Researcher: The target is molybdenum cofactor biosynthesis protein B from an unclassified Synechococcus.

Target sequence: MGLSIALLTISDTRTLADDSSGDQLQRSLEDAGHRLQERQLCPDDRYQIRRELSRWIADPAVDVVITSGGTGLTGRDGTPEAVAPLLDKTIEGFGELFRVLSFESIGTSTLQSRCLAGVANGTFVFVLPGSLDAVTTAWNRLIRAQLDADTRPCNLAQLRARLKE

Starting minibinder sequence: DRDRDRDRDRDRDRDRDRDRREMRAGFYLLRAIEKDMGKGGSSEAALEEMYDFLKDSSLSDENKAYLYNLAVAIVRR

Predicted structure:
């Protein structure tokens, strides 16, 4: 079952031409049989993040939103604060599992990751760190399986029809 | 002419759907603003966020005023 996925890279410095993490996410979702609905880039700015996400959340053509970047602890890192208030429900376990998996490779440095996931208007939203390793880990170890309707005992892909009941 | 009528109906449906989507996006932004205000957020920042959203939108002036007035009501609570 293919899903329509929107990608947002959050960076003050990158362009789409030098966005290796966004490129990897695009390849990964397409390899899994999903479709890239739209891909955008915006700076570390709360309004611009919320503008893109609220538009996609309201769009029935978008099933999943994945953001990368802005999840650290610097003054410019504001993606979790921009996105969390838009969510109807938080998937608390996503950040917990990501940090367990990330700890295997970077140790306590994973404490600085504030990635999260949730649901808004029947749309799944994943907020990822910006590094290539982080997006690869999140996709390969967590997101791919949960967006696969064949994953047992349960998966997010099959849950979509019930999100707004 | 059925083809012309079908085209006009499709255009009106598309415009109505876009308006619904933009209004819904605006309501999600209002909810985010309301949560920010509950945590001691800035009224000026909240109104700037709504203004910038509306400036970028294709909503009618009446719908823009409606959403903006709701944001004003939220920040004044």

Modeller: All the structures and binding outcomes discussed here are computed predictions, not measurements.

Researcher: The first round puts Y28E into the binder's first helix. What happens?

Modeller: It ranks far lower than the starting sequence. Binder Y28 lies against target I57, L86, D88 and N121, with hydrogen bonds to D88 and the backbone of N121. With glutamate, no reliable complex is predicted. Losing the ring and bringing a negative charge near target D88 probably both hurt.

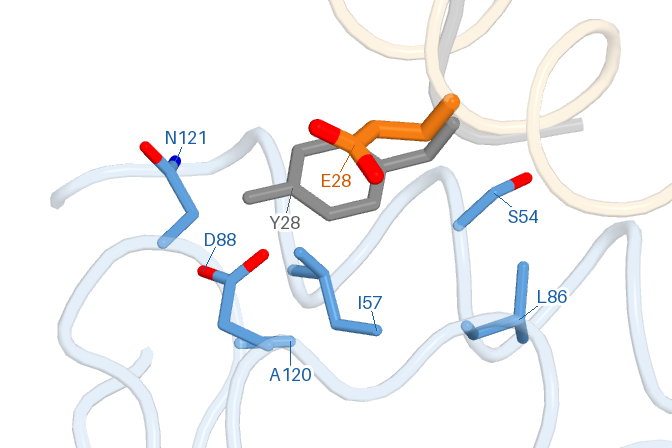
Y28E overlaid on the parent's pose near target I57, L86, D88 and N121, with the old side chain gray, the new one orange and target residues blue. In every panel, a dashed line is a polar contact in that particular model; only those that persist from model to model count as bonds in the text.

Researcher: What about D56K, in the second helix?

Modeller: Predicted binding is about unchanged, so the parent sequence stays. Binder D56 has a hydrogen bond to target Y47 and a salt bridge to target R51. Lysine loses both and rests against R51 despite their like charges. Binder D52 picks up a salt bridge to R51, which may offset the loss.

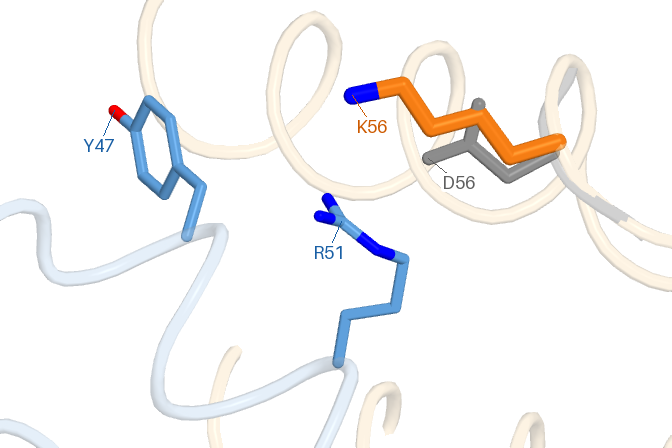
D56K beside target Y47 and R51.

Researcher: How does E49R fare on that same helix?

Modeller: By the model, it is much less likely to bind. Binder E49 touches target R46 and Y47 and forms salt bridges with R46 and R50. The arginine variant cannot be placed with confidence, plausibly because it brings a positive charge to a pair of target arginines.

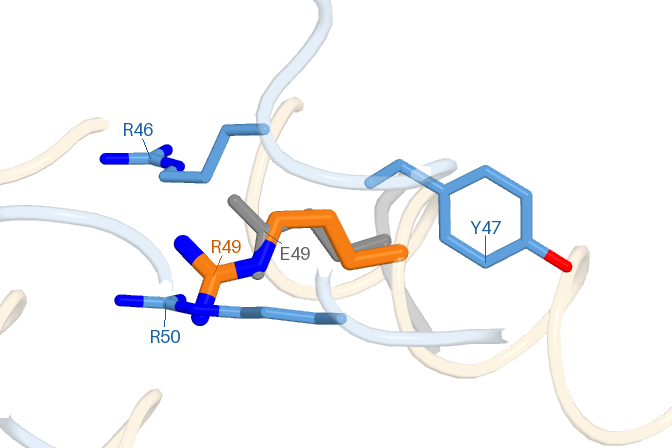
E49R overlaid on the parent's pose, with target R46, Y47 and R50.

Researcher: And D36E, in the first helix?

Modeller: That is predicted to weaken binding. Binder D36 forms salt bridges with the same target pair, R46 and R50. Glutamate keeps both and also presses against those residues. The contacts don't explain the drop, though the extra methylene may be awkward where aspartate already reaches.

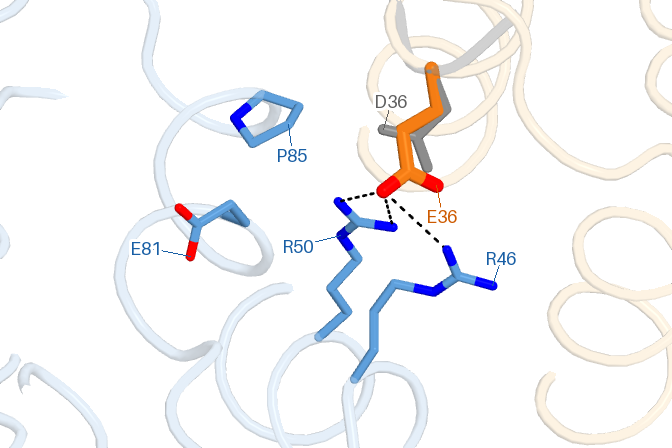
D36E with target R46, R50, E81 and P85.

Researcher: What does E49W do?

Modeller: It ranks about level with the parent sequence and is not kept. Tryptophan still lies against target R46 and Y47 but gives up the salt bridges, and binder A32 loses contact with target P85. A broad aromatic face may make up for the missing charge pairs, without the repulsion expected from arginine.

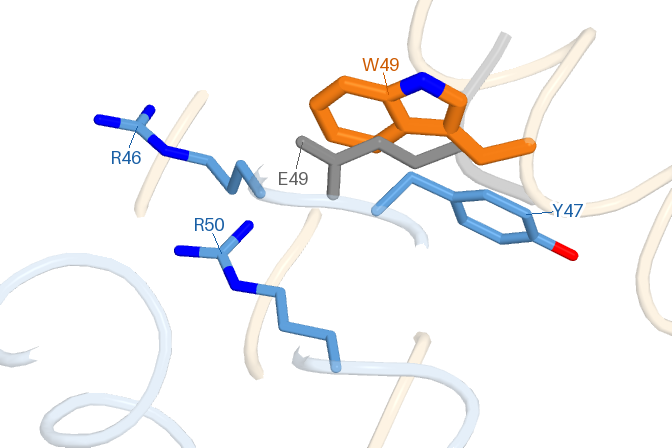
E49W next to target R46, Y47 and R50.

Researcher: Back in the first helix, how does Y28V compare?

Modeller: It is predicted to weaken binding sharply, and no dependable bound arrangement emerges. Valine adds no charge, so repulsion cannot be the whole story at this position. This short, branched side chain probably cannot span the surface from target I57 to N121, and it cannot replace tyrosine's hydrogen bonds.

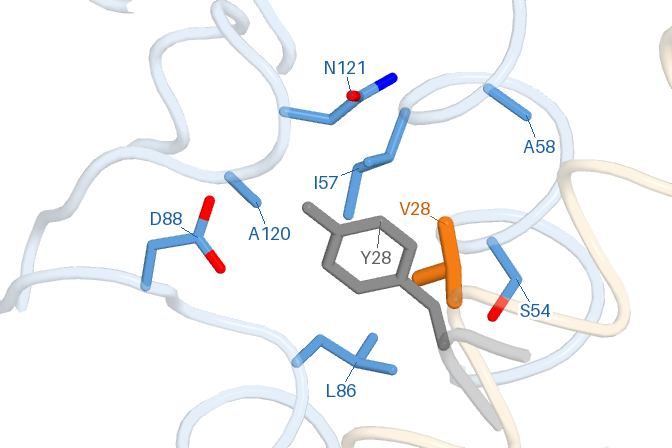
Y28V among target I57, L86, D88 and N121.

Researcher: What comes of D56H?

Modeller: It ranks higher and becomes the parent sequence. Histidine stays against target R51, without aspartate's salt bridge or its hydrogen bond to target Y47. Elsewhere, binder E48 now touches and hydrogen bonds to Y47, while target R50 gains packing from binder E49 and loses it from binder A32. The benefit may come from this resettling of the second helix as much as from histidine itself.

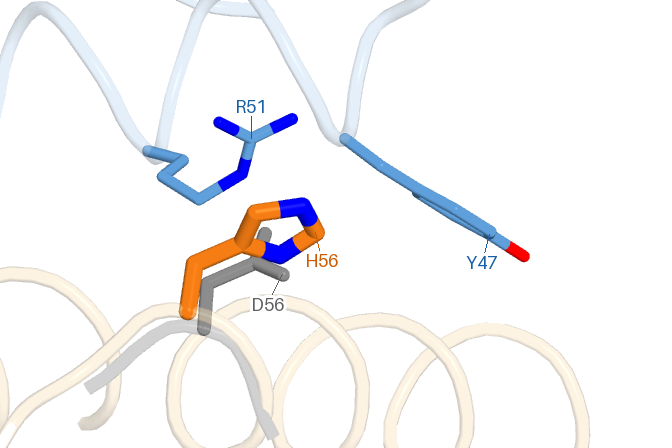
D56H beside target Y47 and R51.

Researcher: With H56 in place, what does Y28L give?

Modeller: A design less likely to bind, by the model. Leucine touches target I57 and A58, but tyrosine's contacts with L86, D88 and N121 are gone, hydrogen bonds included. Hydrophobic bulk seems to do only part of the tyrosine's job.

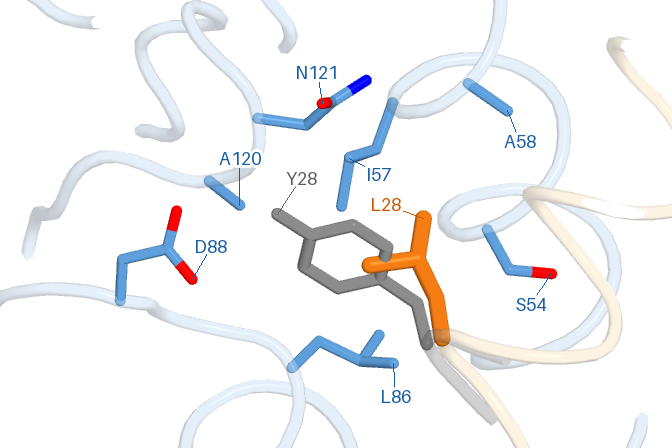
Y28L with target I57, A58, L86, D88 and N121.

Researcher: And R31M, a turn along the helix?

Modeller: The ranking hardly moves, and the parent sequence keeps its arginine. Binder R31 forms a salt bridge with target D88 and hydrogen bonds to the backbone of L86 and L87. Methionine simply rests on L86. Polar contacts carry a cost in displaced water, which may be why nonpolar packing can match them here.

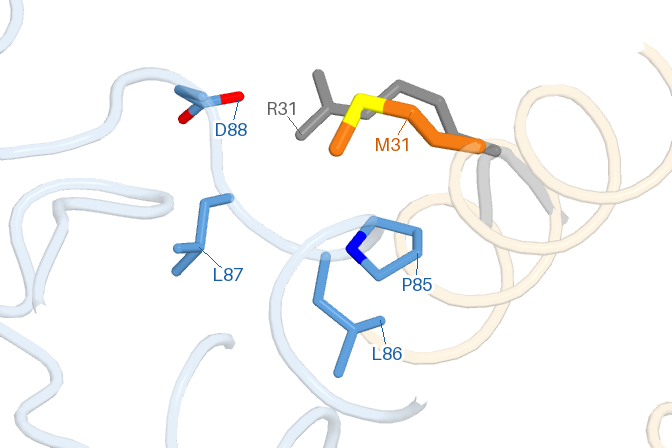
R31M alongside target P85, L86, L87 and D88.

Researcher: How does D52I, in the second helix, turn out?

Modeller: It ranks lower. Isoleucine preserves the contact with target Y47 but loses aspartate's salt bridge to target R51. Binder E48 also loses its hydrogen bond to Y47, and binder E49 its packing against target R50. The aspartate may help seat this helix on the target's basic surface.

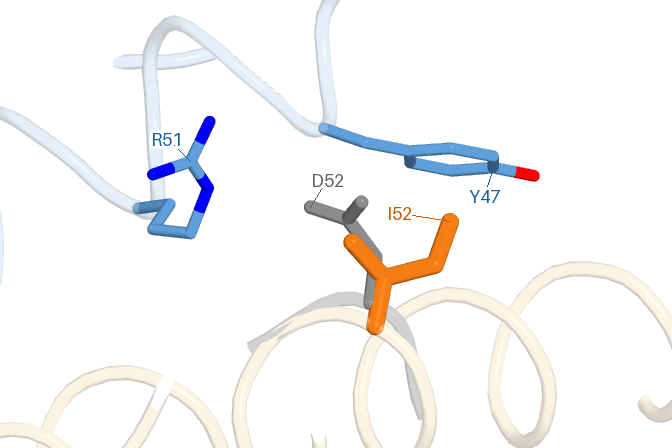
D52I near target Y47 and R51.

Researcher: What is the effect of A25L?

Modeller: By the model, the design is far less likely to bind. Binder A25, in the first helix, sits against S54 on a target helix, and the leucine variant has no convincing placement. The likely reason is space: where two helices approach closely, a methyl group fits but a larger side chain can push them apart.

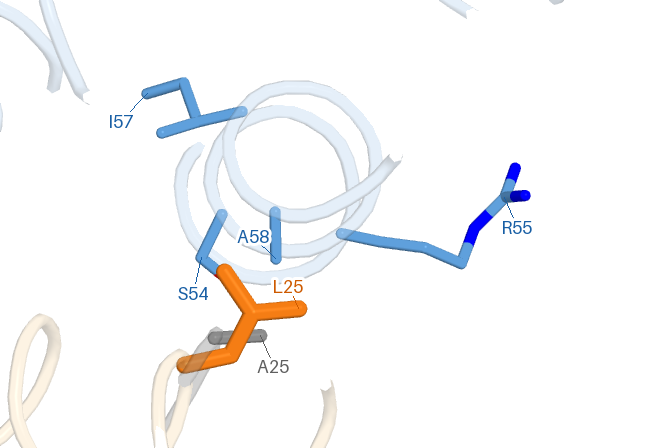
A25L overlaid on the parent's pose, with target S54, R55, I57 and A58.

Researcher: What about H56W?

Modeller: It ranks far lower, so H56 stays. Tryptophan keeps the contact with target R51 and reaches target R55, while binder A32 regains its contact with target R50. Those additions don't account for the fall. The larger ring may be hard to accommodate, but that is a guess.

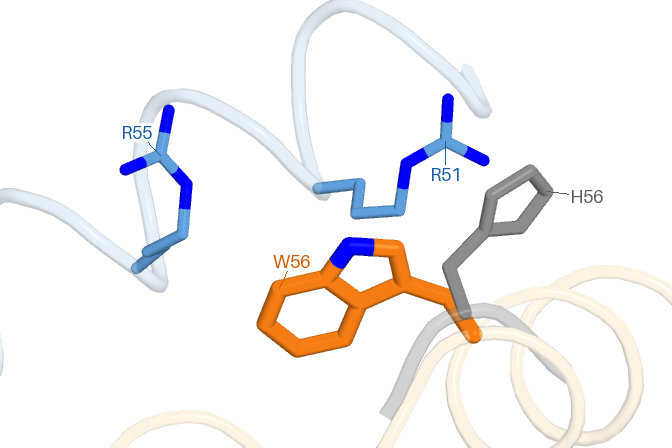
H56W with target R51 and R55.

Researcher: And E49D?

Modeller: It is predicted to strengthen binding, and it joins D56H in the parent sequence. Going into this round, binder E49 lies against target Y47 and R50 but has a salt bridge only to R50. Aspartate pairs with both R46 and R50 and still touches Y47. Binder H56 gains a hydrogen bond to target R51, while binder E48 loses its own to Y47. The shorter side chain may hold the charge in a better place for the two arginines.

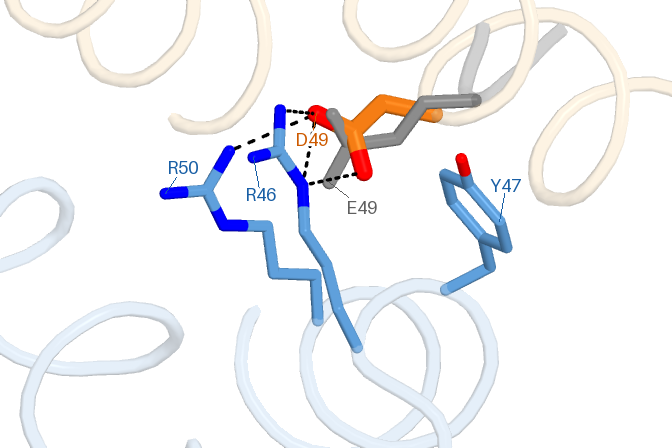
E49D next to target R46, Y47 and R50.

Researcher: How does Y28L behave in this new parent sequence?

Modeller: Here it is predicted to weaken binding greatly. Binder Y28 still contacts target I57, L86, D88 and N121 in the parent sequence, and this time leucine yields no trustworthy complex. The change in the second helix apparently cannot compensate for losing the ring and its hydrogen bonds.

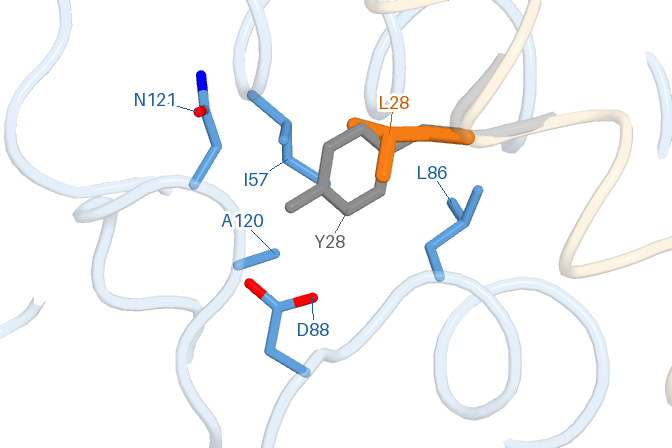
Y28L overlaid on the parent's pose, among target I57, L86, D88 and N121.

Researcher: What does R24K do in the first helix?

Modeller: The design is about as likely to bind as before, by the model, and the mutation is not kept. Like arginine, lysine touches target A58, hydrogen bonds to N121 and sits near the like charge of K164. It adds packing against N121, and binder Y28 now touches target A120, with no evident benefit.

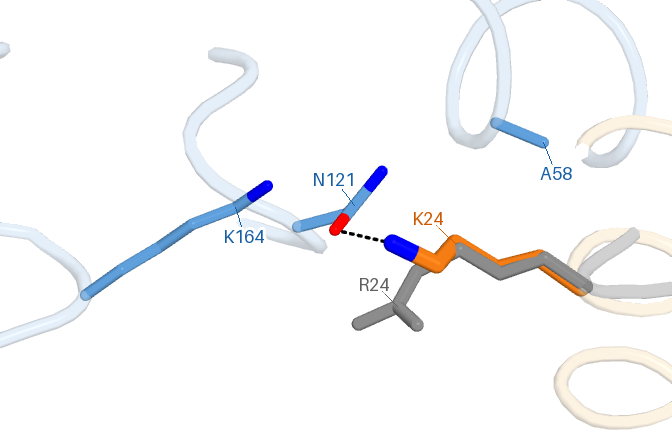
R24K near target A58, N121 and K164.

Researcher: And A46R, in the binder's second helix?

Modeller: That ranks lower. Alanine and arginine alike only graze the target's own R46. Binder Y28 gains a contact with target A120, while binder H56 loses its hydrogen bond to target R51. Extra positive charge near the target's arginines may be unfavorable, though so faint a direct contact leaves the cause uncertain.

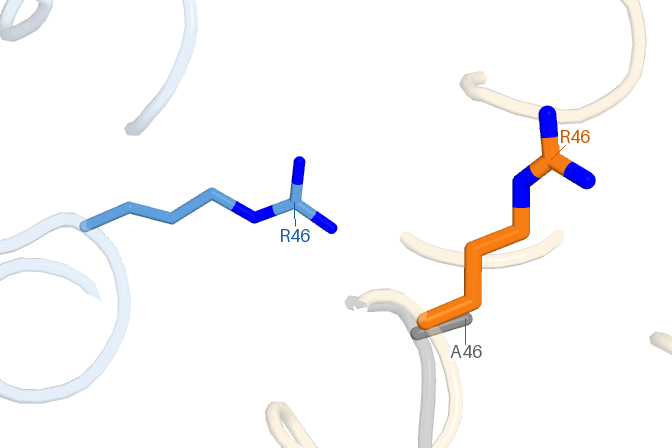
Binder mutation A46R beside target R46.

Researcher: How does R21I compare?

Modeller: Predicted binding stays about the same, and so does the parent sequence. Binder R21, in the first helix, rests on target loop residues D59 and P60. Isoleucine does too, and adds target A58. This suggests that the arginine serves mainly as a packing surface, with little owed to its charge.

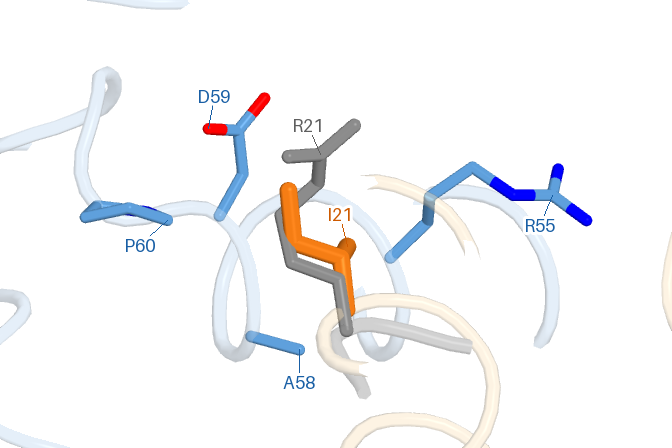
R21I with target R55, A58, D59 and P60.

Researcher: Which design is best overall?

Modeller: The one carrying E49D+D56H. It ranks far higher than the start, and its interface is predicted with confidence.

Final sequence: DRDRDRDRDRDRDRDRDRDRREMRAGFYLLRAIEKDMGKGGSSEAALEDMYDFLKHSSLSDENKAYLYNLAVAIVRR

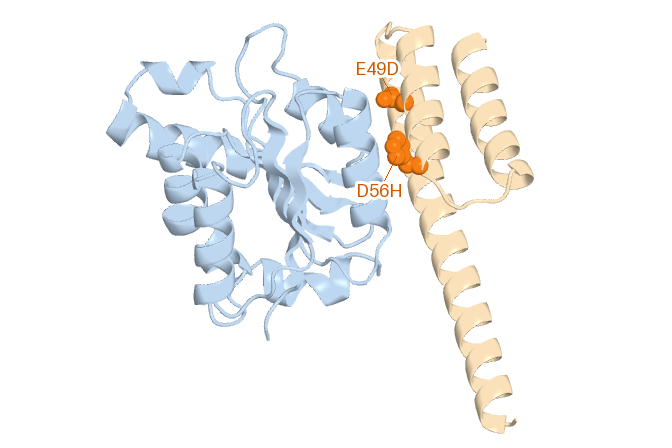
The whole final complex, with the target pale blue, the binder pale orange and the side chains of binder D49 and H56 as orange spheres.

Researcher: So what does this target want from a binder?

Modeller: On the binder's first helix, the predictions favor tyrosine at 28, lying against target I57 and L86 and hydrogen bonding to D88 and N121. Glutamate, valine and leucine all rank lower there. They also favor keeping position 25 small against target S54. Binder positions 21, 24 and 31 look more forgiving, accepting isoleucine, lysine and methionine respectively.

Facing target R46, R50 and R51, the predictions favor short acidic side chains: aspartate over glutamate at binder positions 36 and 49, and over isoleucine at 52. Charge pairing is not the only option, since tryptophan matches glutamate at 49 and histidine outranks aspartate at 56. The things to avoid in the binder are arginine at 46 or 49, bulk at 25, tryptophan at 56 and the loss of Y28.